# Substitutions in a minibinder against NADH-quinone oxidoreductase subunit E

The starting design is a helical minibinder of 65 residues, modelled with its first helix lying across NADH-quinone oxidoreductase subunit E from Bacillota. All structures here, and the binding outcomes drawn from them, are computed rather than measured.

Target sequence: MDEQPAGALWVAERKSEVDAILSRYPQKRSAVLPLLHLAQEARGYLAPEDMRVVGELLEMTPSEVSGIASFYALLHHRPKGRYTITLCQNLSCVLAGAEGLSQHLQQRLGIKPGETTPDGLFTLEETHECLASCDGAPALQVNLAYYGRMTAEKVDRLLDELKAAATNGHSEEGGDQRGL

Starting design: SKEEEYDFLVIQSKMYMAIEDDPNADIDAERQKALQEIDNSDFSPVLKREYKRMINRMAEILKAQ

Co-folded model of the target and the binder:
């Protein structure tokens, strides 16, 4: 196997951050979530090689790391489209119309939750976790950006803006991790 | 700050592993330990409230498993 996993690249590229985490938390296993978030920040999702690398750093098996990672909804385990749209389906959002918005998104994108559009641009996810502390239902996130009080019309405009940004080389690309 | 976020993630990790490593773990006791760690940390009052809410929700999720 001549291609070492991208997990090795983020360890070297972000070595100062990795070292700071490891030195700050002397109980090694307790640093598992910070390291997983750093790996996801670097790759966009957690690949099996990231689980192995985090395990090597913390003296944990890849299975132990993966089990912990699977508990947390904000840690992703699959290649994602350039924009991951996460629609809130908690009780407040359902009461505000999230099911209708989900159907609209599925129709516009031609995919079901958990799927990625054929062009690789959008992944649709749904979560029952609270996306924000306010009553901005129905809410969704695109990567790390929060959008509240969404309607079908606002969704259509947002999708068009993201498509335009993706086809033009001058725009800022999404995908930065900015919060918990 | 990023450092505060990591400090909280470590509190979460410790609670999760204490419960998962011991089939007889007392989830409410581990929850109280995590809540105390948050109180003893230098988080702002707003962050303490948010982090405690997340710990309490985590405890409920773990009880349901």
């Amino acid at each position: 196997m001549d291609e070492q996993p991208a997990g090795a690249l983020w360890v070297a590229e972000r070595k100062s951050e990795v070292d700071a985490i490891l030195s700050r938390y002397p109980q090694k296993r307790s640093a598992v979530l910070p390291l997983l978030h750093l790996a996801q920040e670097a790759r966009g999702y957690l690949a099996p090689e990231d689980m192995r690398v985090v395990g090597e750093l913390l003296e944990m098996t890849p299975s132990e790391v993966s089990g912990i990672a699977s508990f947390y909804a904000l840690l992703h385990h699959r290649p994602k489209g350039r924009y991951t749209i996460t629609l809130c389906q908690n009780l407040s959002c359902v009461l505000a119309g999230a099911e209708g918005l989900s159907q609209h998104l599925q129709q516009r994108l031609g995919i079901k939750p958990g799927e990625t559009t054929p062009d690789g641009l959008f992944t649709l996810e749904e979560t029952h976790e609270c996306l924000a502390s306010c009553d901005g239902a129905p809410a969704l996130q695109v990567n790390l950006a929060y959008y509240g009080r969404m309607t079908a019309e606002k969704v259509d405009r947002l999708l068009d803006e993201l498509k335009a940004a993706a086809t033009n080389g001058h725009s800022e690309e999404g995908g930065d991790q900015r919060g918990l | 700050s990023k450092e505060e976020e990591y400090d909280f993630l470590v509190i979460q990790s410790k609670m999760y592993m204490a419960i998962e490593d011991d089939p007889n773990a007392d989830i409410d006791a581990e929850r109280q330990k995590a809540l105390q760690e948050i109180d003893n940390s230098d988080f702002s009052p707003v962050l303490k409230r948010e982090y405690k809410r997340m710990i309490n929700r985590m405890a409920e999720i773990l009880k349901a498993q």

Along helix 1, the binder's Tyr6, Leu9 and Val10 gather around the target's Pro34, and Ser13 hydrogen-bonds to the backbone of target Ser30. The binder's Lys2 forms a salt bridge with target Glu41, Glu3 and Asp7 with Arg24, and Asp21 with Arg29. Binder Tyr16 joins Met58, Ile61 and Leu62 of helix 3 against the target's Phe71.

Each trial alters the binder and is compared with the template, the best design so far.

## Trial 1

Is predicted binding increased, decreased or unchanged by Lys14Phe?

Decreased. Lys14, on helix 1, rests against the target's Ser30, whereas the variant has no reliable pose. A rigid aromatic ring may suit this polar spot less well than a flexible, charged chain. The starting design remains the template.

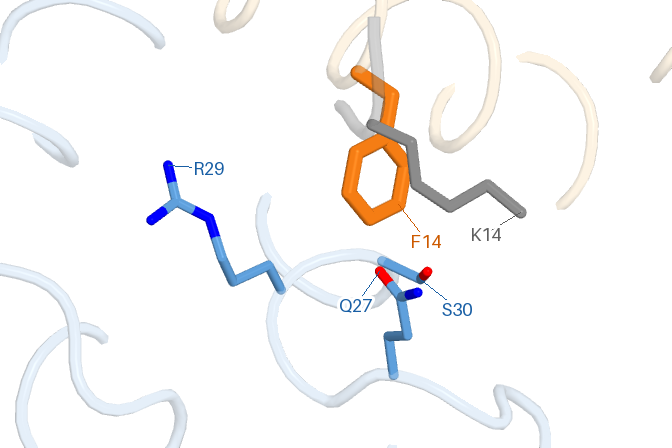
Lys14Phe beside target Gln27, Arg29 and Ser30, with the old side chain gray, the new one orange and the target's residues blue. These views use one predicted model apiece and draw its polar contacts as dashes; the text counts only contacts that most of the models share.

## Trial 2

Does Glu5Asp favour or disfavour binding in the prediction?

It disfavours binding and is dropped. Glu5, on helix 1, makes no lasting contact with the target, so contacts do not explain why the variant's placement becomes uncertain. Aspartate keeps the charge but is a poorer helix former, which may matter.

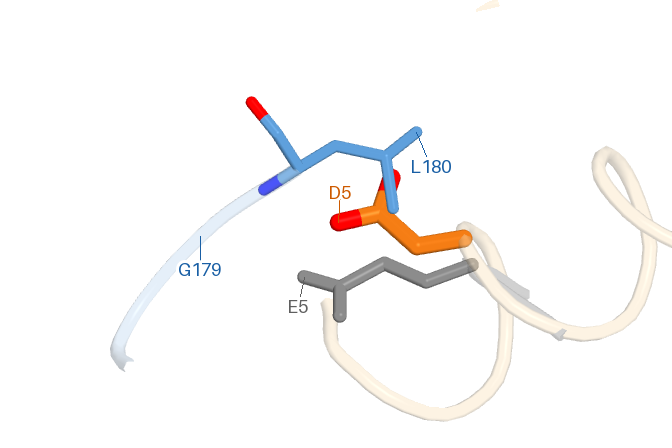
Glu5Asp, overlaid on the template's pose, near target Gly179 and Leu180.

## Trial 3

Is it true that Glu5Gln/Asp7Asn would leave predicted binding unaffected?

No, it would drop, and the template stays. The binder's Asp7 forms a salt bridge with target Arg24 and hydrogen-bonds to Tyr25, including its backbone. Asparagine lacks the charge for that bridge, a plausible reason why no dependable pose emerges. However, Glu5 loses its charge too, and the effects cannot be separated.

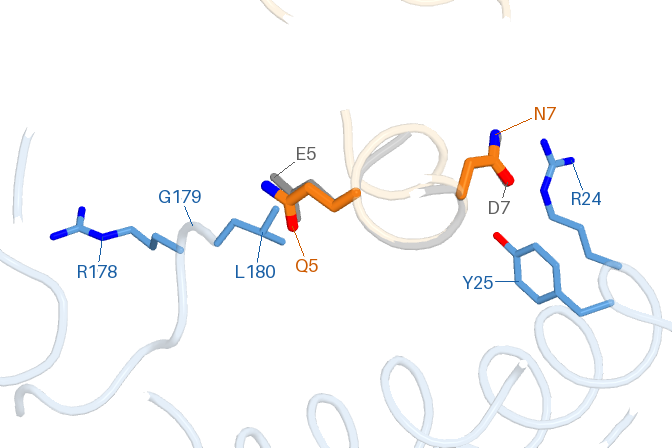
Glu5Gln/Asp7Asn, overlaid on the template's pose, with target Arg24, Tyr25 and Arg178 to Leu180.

## Trial 4

Would Arg49Gln be a predicted gain or loss for binding?

A loss, so it is not kept. Arg49 lies on the binder's helix 3 without any steady target contact, yet the variant cannot be placed with confidence. The interface offers no explanation.

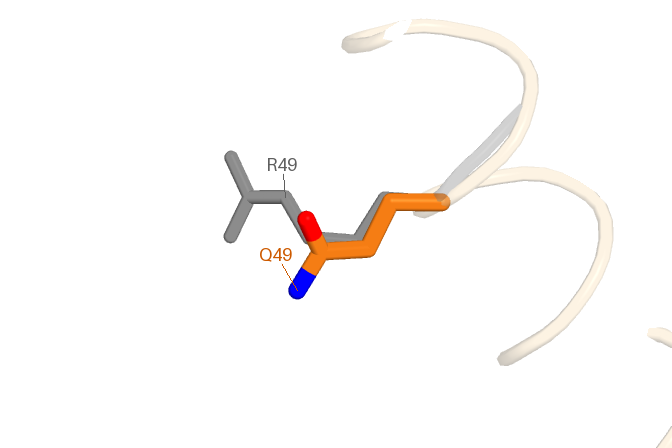
Arg49Gln, overlaid on the template's pose, with no target residue close enough to draw.

## Trial 5

After Val10Pro, does predicted binding go down?

Yes, it goes down, and the valine stays. Val10 sits against the target's Tyr25, Ser30 and Pro34, while the proline variant finds no convincing pose. Proline cannot donate a backbone hydrogen bond and probably distorts helix 1 in the middle of the binding face.

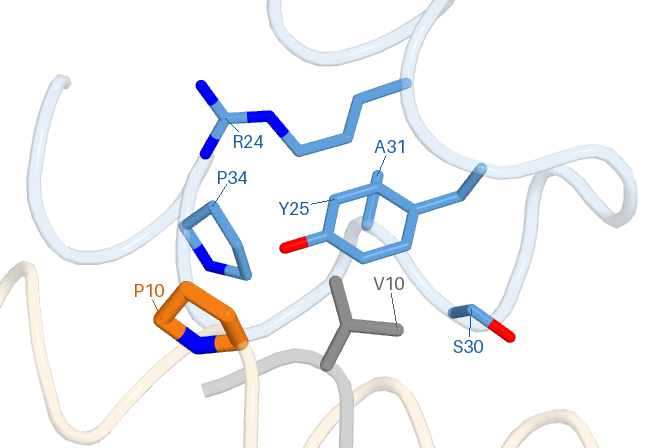
Val10Pro among target Arg24, Tyr25, Ser30, Ala31 and Pro34.

## Trial 6

How does Lys2Glu rate for predicted binding?

Harmful, most likely, and it is set aside. The binder's Lys2 lies near the like-charged target Arg14 but forms a salt bridge with Glu41. With glutamate, the pose is uncertain. Reversing the charge could ease the first interaction, but would turn the second into a repulsion, which may cost more.

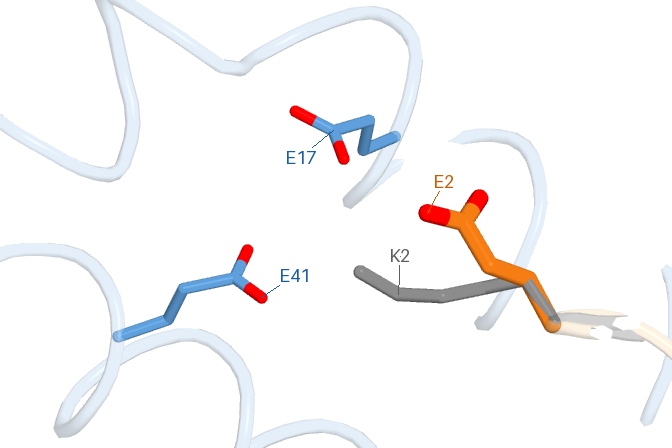
Lys2Glu, overlaid on the template's pose, near target Glu17 and Glu41.

## Trial 7

Does Leu9Met increase predicted binding, decrease it or leave it unchanged?

It increases it, and the variant becomes the template. Met9 touches the same target residues as leucine: Leu33, Pro34 and His37. Elsewhere, the binder's Gln12 gains contact with target Tyr72, while Ser13 loses contact with Leu33. An unbranched, flexible side chain may settle more easily onto this largely nonpolar patch.

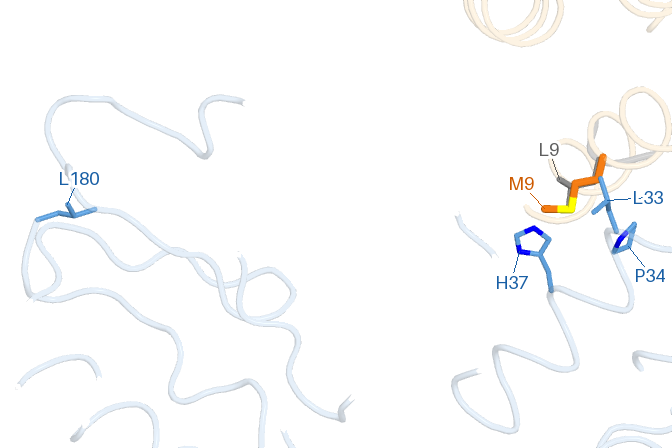
Leu9Met with target Leu33, Pro34, His37 and Leu180.

## Trial 8

Is Val10Leu/Gln12Lys expected to favour or disfavour binding?

It strongly disfavours binding, so the Leu9Met template stands. There, Val10 meets the target's Tyr25, Ser30 and Pro34, and Gln12 lies against Tyr72. The variant has no trustworthy pose. Leucine may crowd the space that valine occupies, or lysine may bring an unwelcome charge, but neither is tested alone.

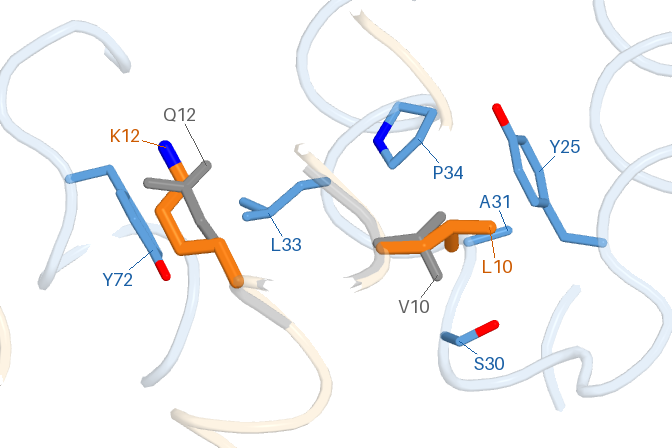
Val10Leu/Gln12Lys, overlaid on the template's pose, with target Tyr25, Ser30, Leu33, Pro34 and Tyr72.

## Trial 9

Would Glu3Asp/Ser13Asp leave predicted binding unaffected?

No, it would drop sharply, and the pair is discarded. In the template, Glu3 forms a salt bridge with target Arg24, and Ser13 sits against Ser30. The variant's position is unresolved. A shorter acid might reach Arg24 less well, and a larger, charged residue at 13 might fit poorly. Either or both could be responsible.

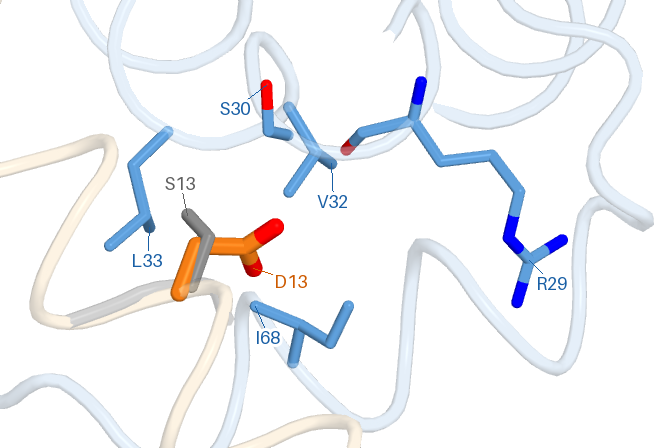
Ser13Asp, overlaid on the template's pose, with target Arg29, Ser30, Val32, Leu33 and Ile68.

## Trial 10

Is Met9Phe a gain or a loss for modelled binding?

A large loss, so methionine stays. Met9 lies across the target's Leu33, Pro34 and His37, but phenylalanine yields no reliable pose. All three residues tried here are hydrophobic, so shape probably decides: the patch seems to accept leucine, prefer methionine and accommodate a stiff ring poorly.

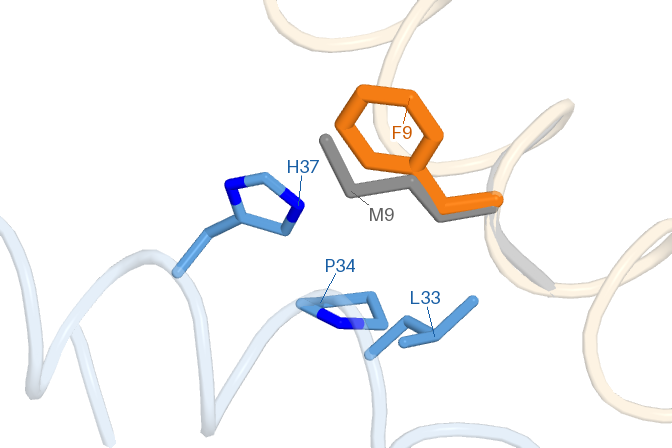
Met9Phe beside target Leu33, Pro34 and His37.

## Trial 11

Does predicted binding go down with Val10Ala?

No, it goes up instead, and the substitution joins Leu9Met in the template. Ala10 keeps valine's contacts with target Tyr25 and Ser30 but gives up Pro34. The binder's Tyr6 trades packing against Tyr25 for a backbone hydrogen bond with it, and Ser13 gains a hydrogen bond to the backbone of Leu33. A small, helix-friendly residue may let helix 1 seat more closely, which would also fit the earlier results with proline and leucine.

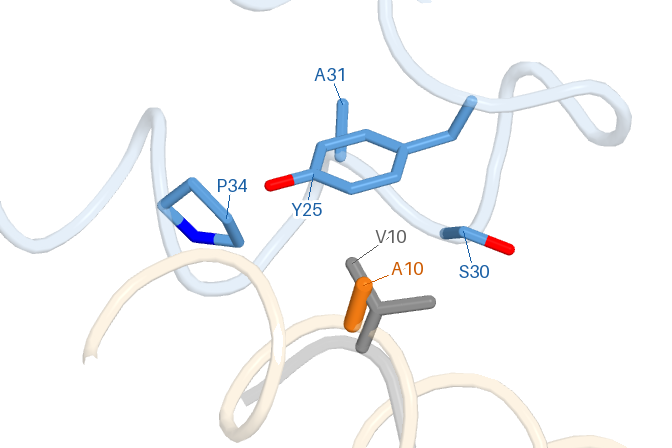
Val10Ala with target Tyr25, Ser30, Ala31 and Pro34.

## Trial 12

How should Glu3Trp/Ile61Glu be rated for predicted binding?

Beneficial, most likely, and both substitutions enter the template. Glu3 by now only grazes the target's Arg24, whereas Trp3 spreads over Ala20, Ile21 and Arg24. On helix 3, Glu61 touches target Phe71 just as isoleucine does. The binder's Tyr6 also gains a hydrogen bond to Glu17, and Lys14 a contact with Gln27. The broad indole ring, covering nonpolar surface, is a plausible source of the gain, but neither substitution is isolated.

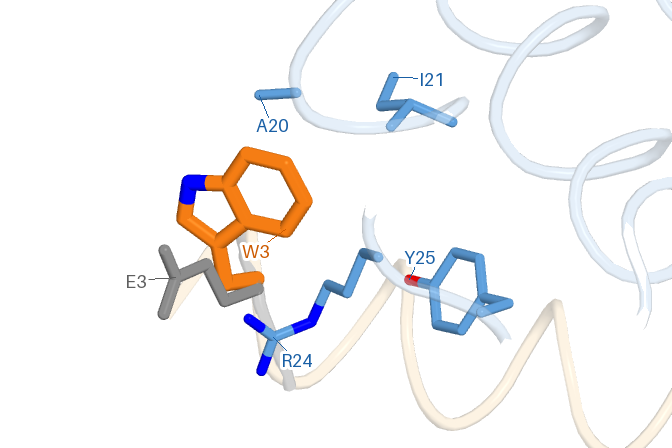
Glu3Trp beside target Ala20, Ile21, Arg24 and Tyr25.

## Trial 13

With Ser13Thr, is modelled binding increased, decreased or unchanged?

Greatly decreased, so serine is retained. Ser13 nestles against the target's Ser30 and Leu33 and hydrogen-bonds to the backbone of both. Thr13 touches Ser30, Val32 and Ile68 but makes neither bond. The binder's Lys14 also loses contact with Gln27, and Met17 with Val32. Threonine still has a hydroxyl, so its extra methyl group probably upsets the close fit those bonds need.

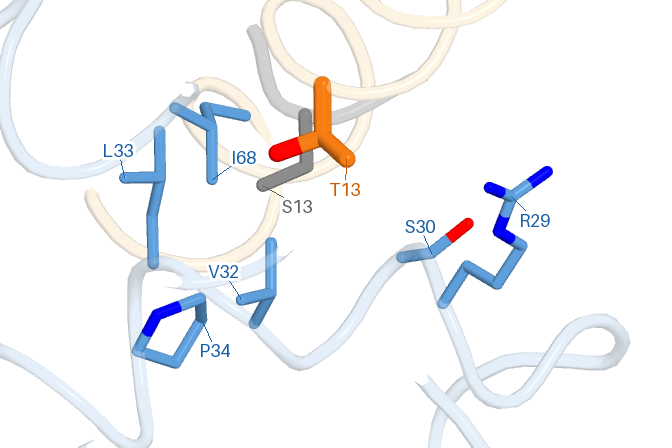
Ser13Thr among target Ser30, Val32, Leu33 and Ile68.

## Trial 14

Does the prediction suggest that Ser13Pro/Leu62Ile favours or disfavours binding?

It disfavours binding heavily, and the template is unchanged. Proline removes the hydroxyl of Ser13, the residue bonded to the backbone of target Ser30 and Leu33, and may kink helix 1. Isoleucine reshapes a helix 3 side chain that rests on target Phe71. No dependable pose results. Proline is the likelier cause, though the pair cannot establish that.

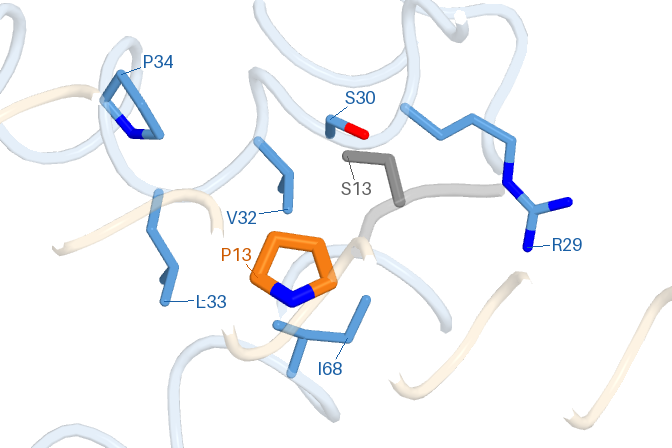
Ser13Pro among target Arg29, Ser30, Val32, Leu33 and Pro34.

## Trial 15

Is it true that Asp21Glu would leave predicted binding unaffected?

Yes, essentially unaffected, and the template keeps aspartate. Both acids form a salt bridge with the target's Arg29. Glu21 no longer sits close to the like-charged Glu64, but the binder's Met17 loses contact with Val32. These small shifts may offset each other.

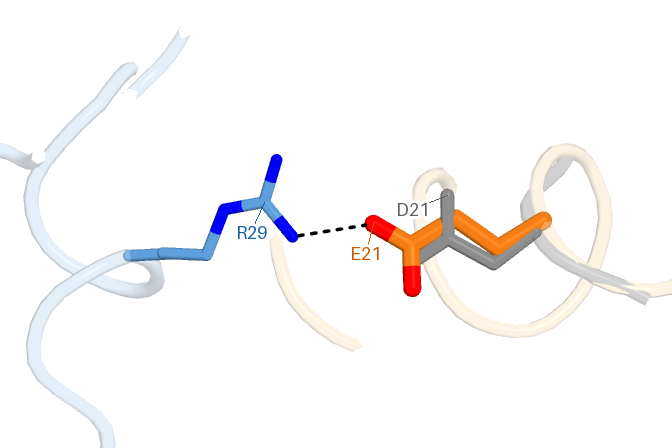
Asp21Glu with target Arg29, the template overlaid on the variant's pose.

## The best design and what the target wants

The best design comes from trial 12 and carries Glu3Trp/Leu9Met/Val10Ala/Ile61Glu. Its interface is modelled with confidence, and its predicted binding is far better than that of the starting design.

Final design: SKWEEYDFMAIQSKMYMAIEDDPNADIDAERQKALQEIDNSDFSPVLKREYKRMINRMAEELKAQ

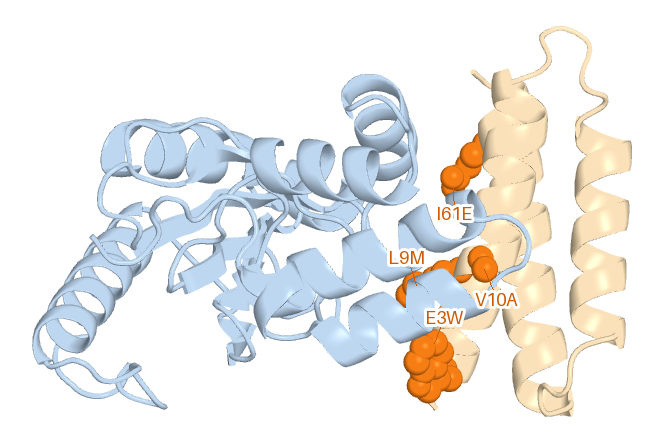
The whole final complex, with the target pale blue, the binder pale orange and the side chains that differ from the start as orange spheres.

The predictions favour an unbroken helix 1 with small residues at its centre: alanine at 10, against target Tyr25 and Ser30, and serine at 13, bonded to the backbone of Ser30 and Leu33. Position 9 does best with flexible methionine over Leu33, Pro34 and His37. Tryptophan at 3 covers Ala20, Ile21 and Arg24, though its support comes only in combination with Glu61.

Around this core, the favoured design keeps complementary charges: Lys2 for target Glu17 and Glu41, Asp7 for Arg24, and either acid at 21 for Arg29. The binder's Tyr6 supplies packing and hydrogen bonds, while Tyr16, Met58, Glu61 and Leu62 meet target Phe71. Of these, Tyr6, Tyr16 and Met58 are never varied.

The predictions argue against proline within helix 1, phenylalanine at 9 or 14, even slight extra bulk at 13, and charge reversal at 2. They also favour retaining Glu5 and Arg49, although neither has a steady contact with the target.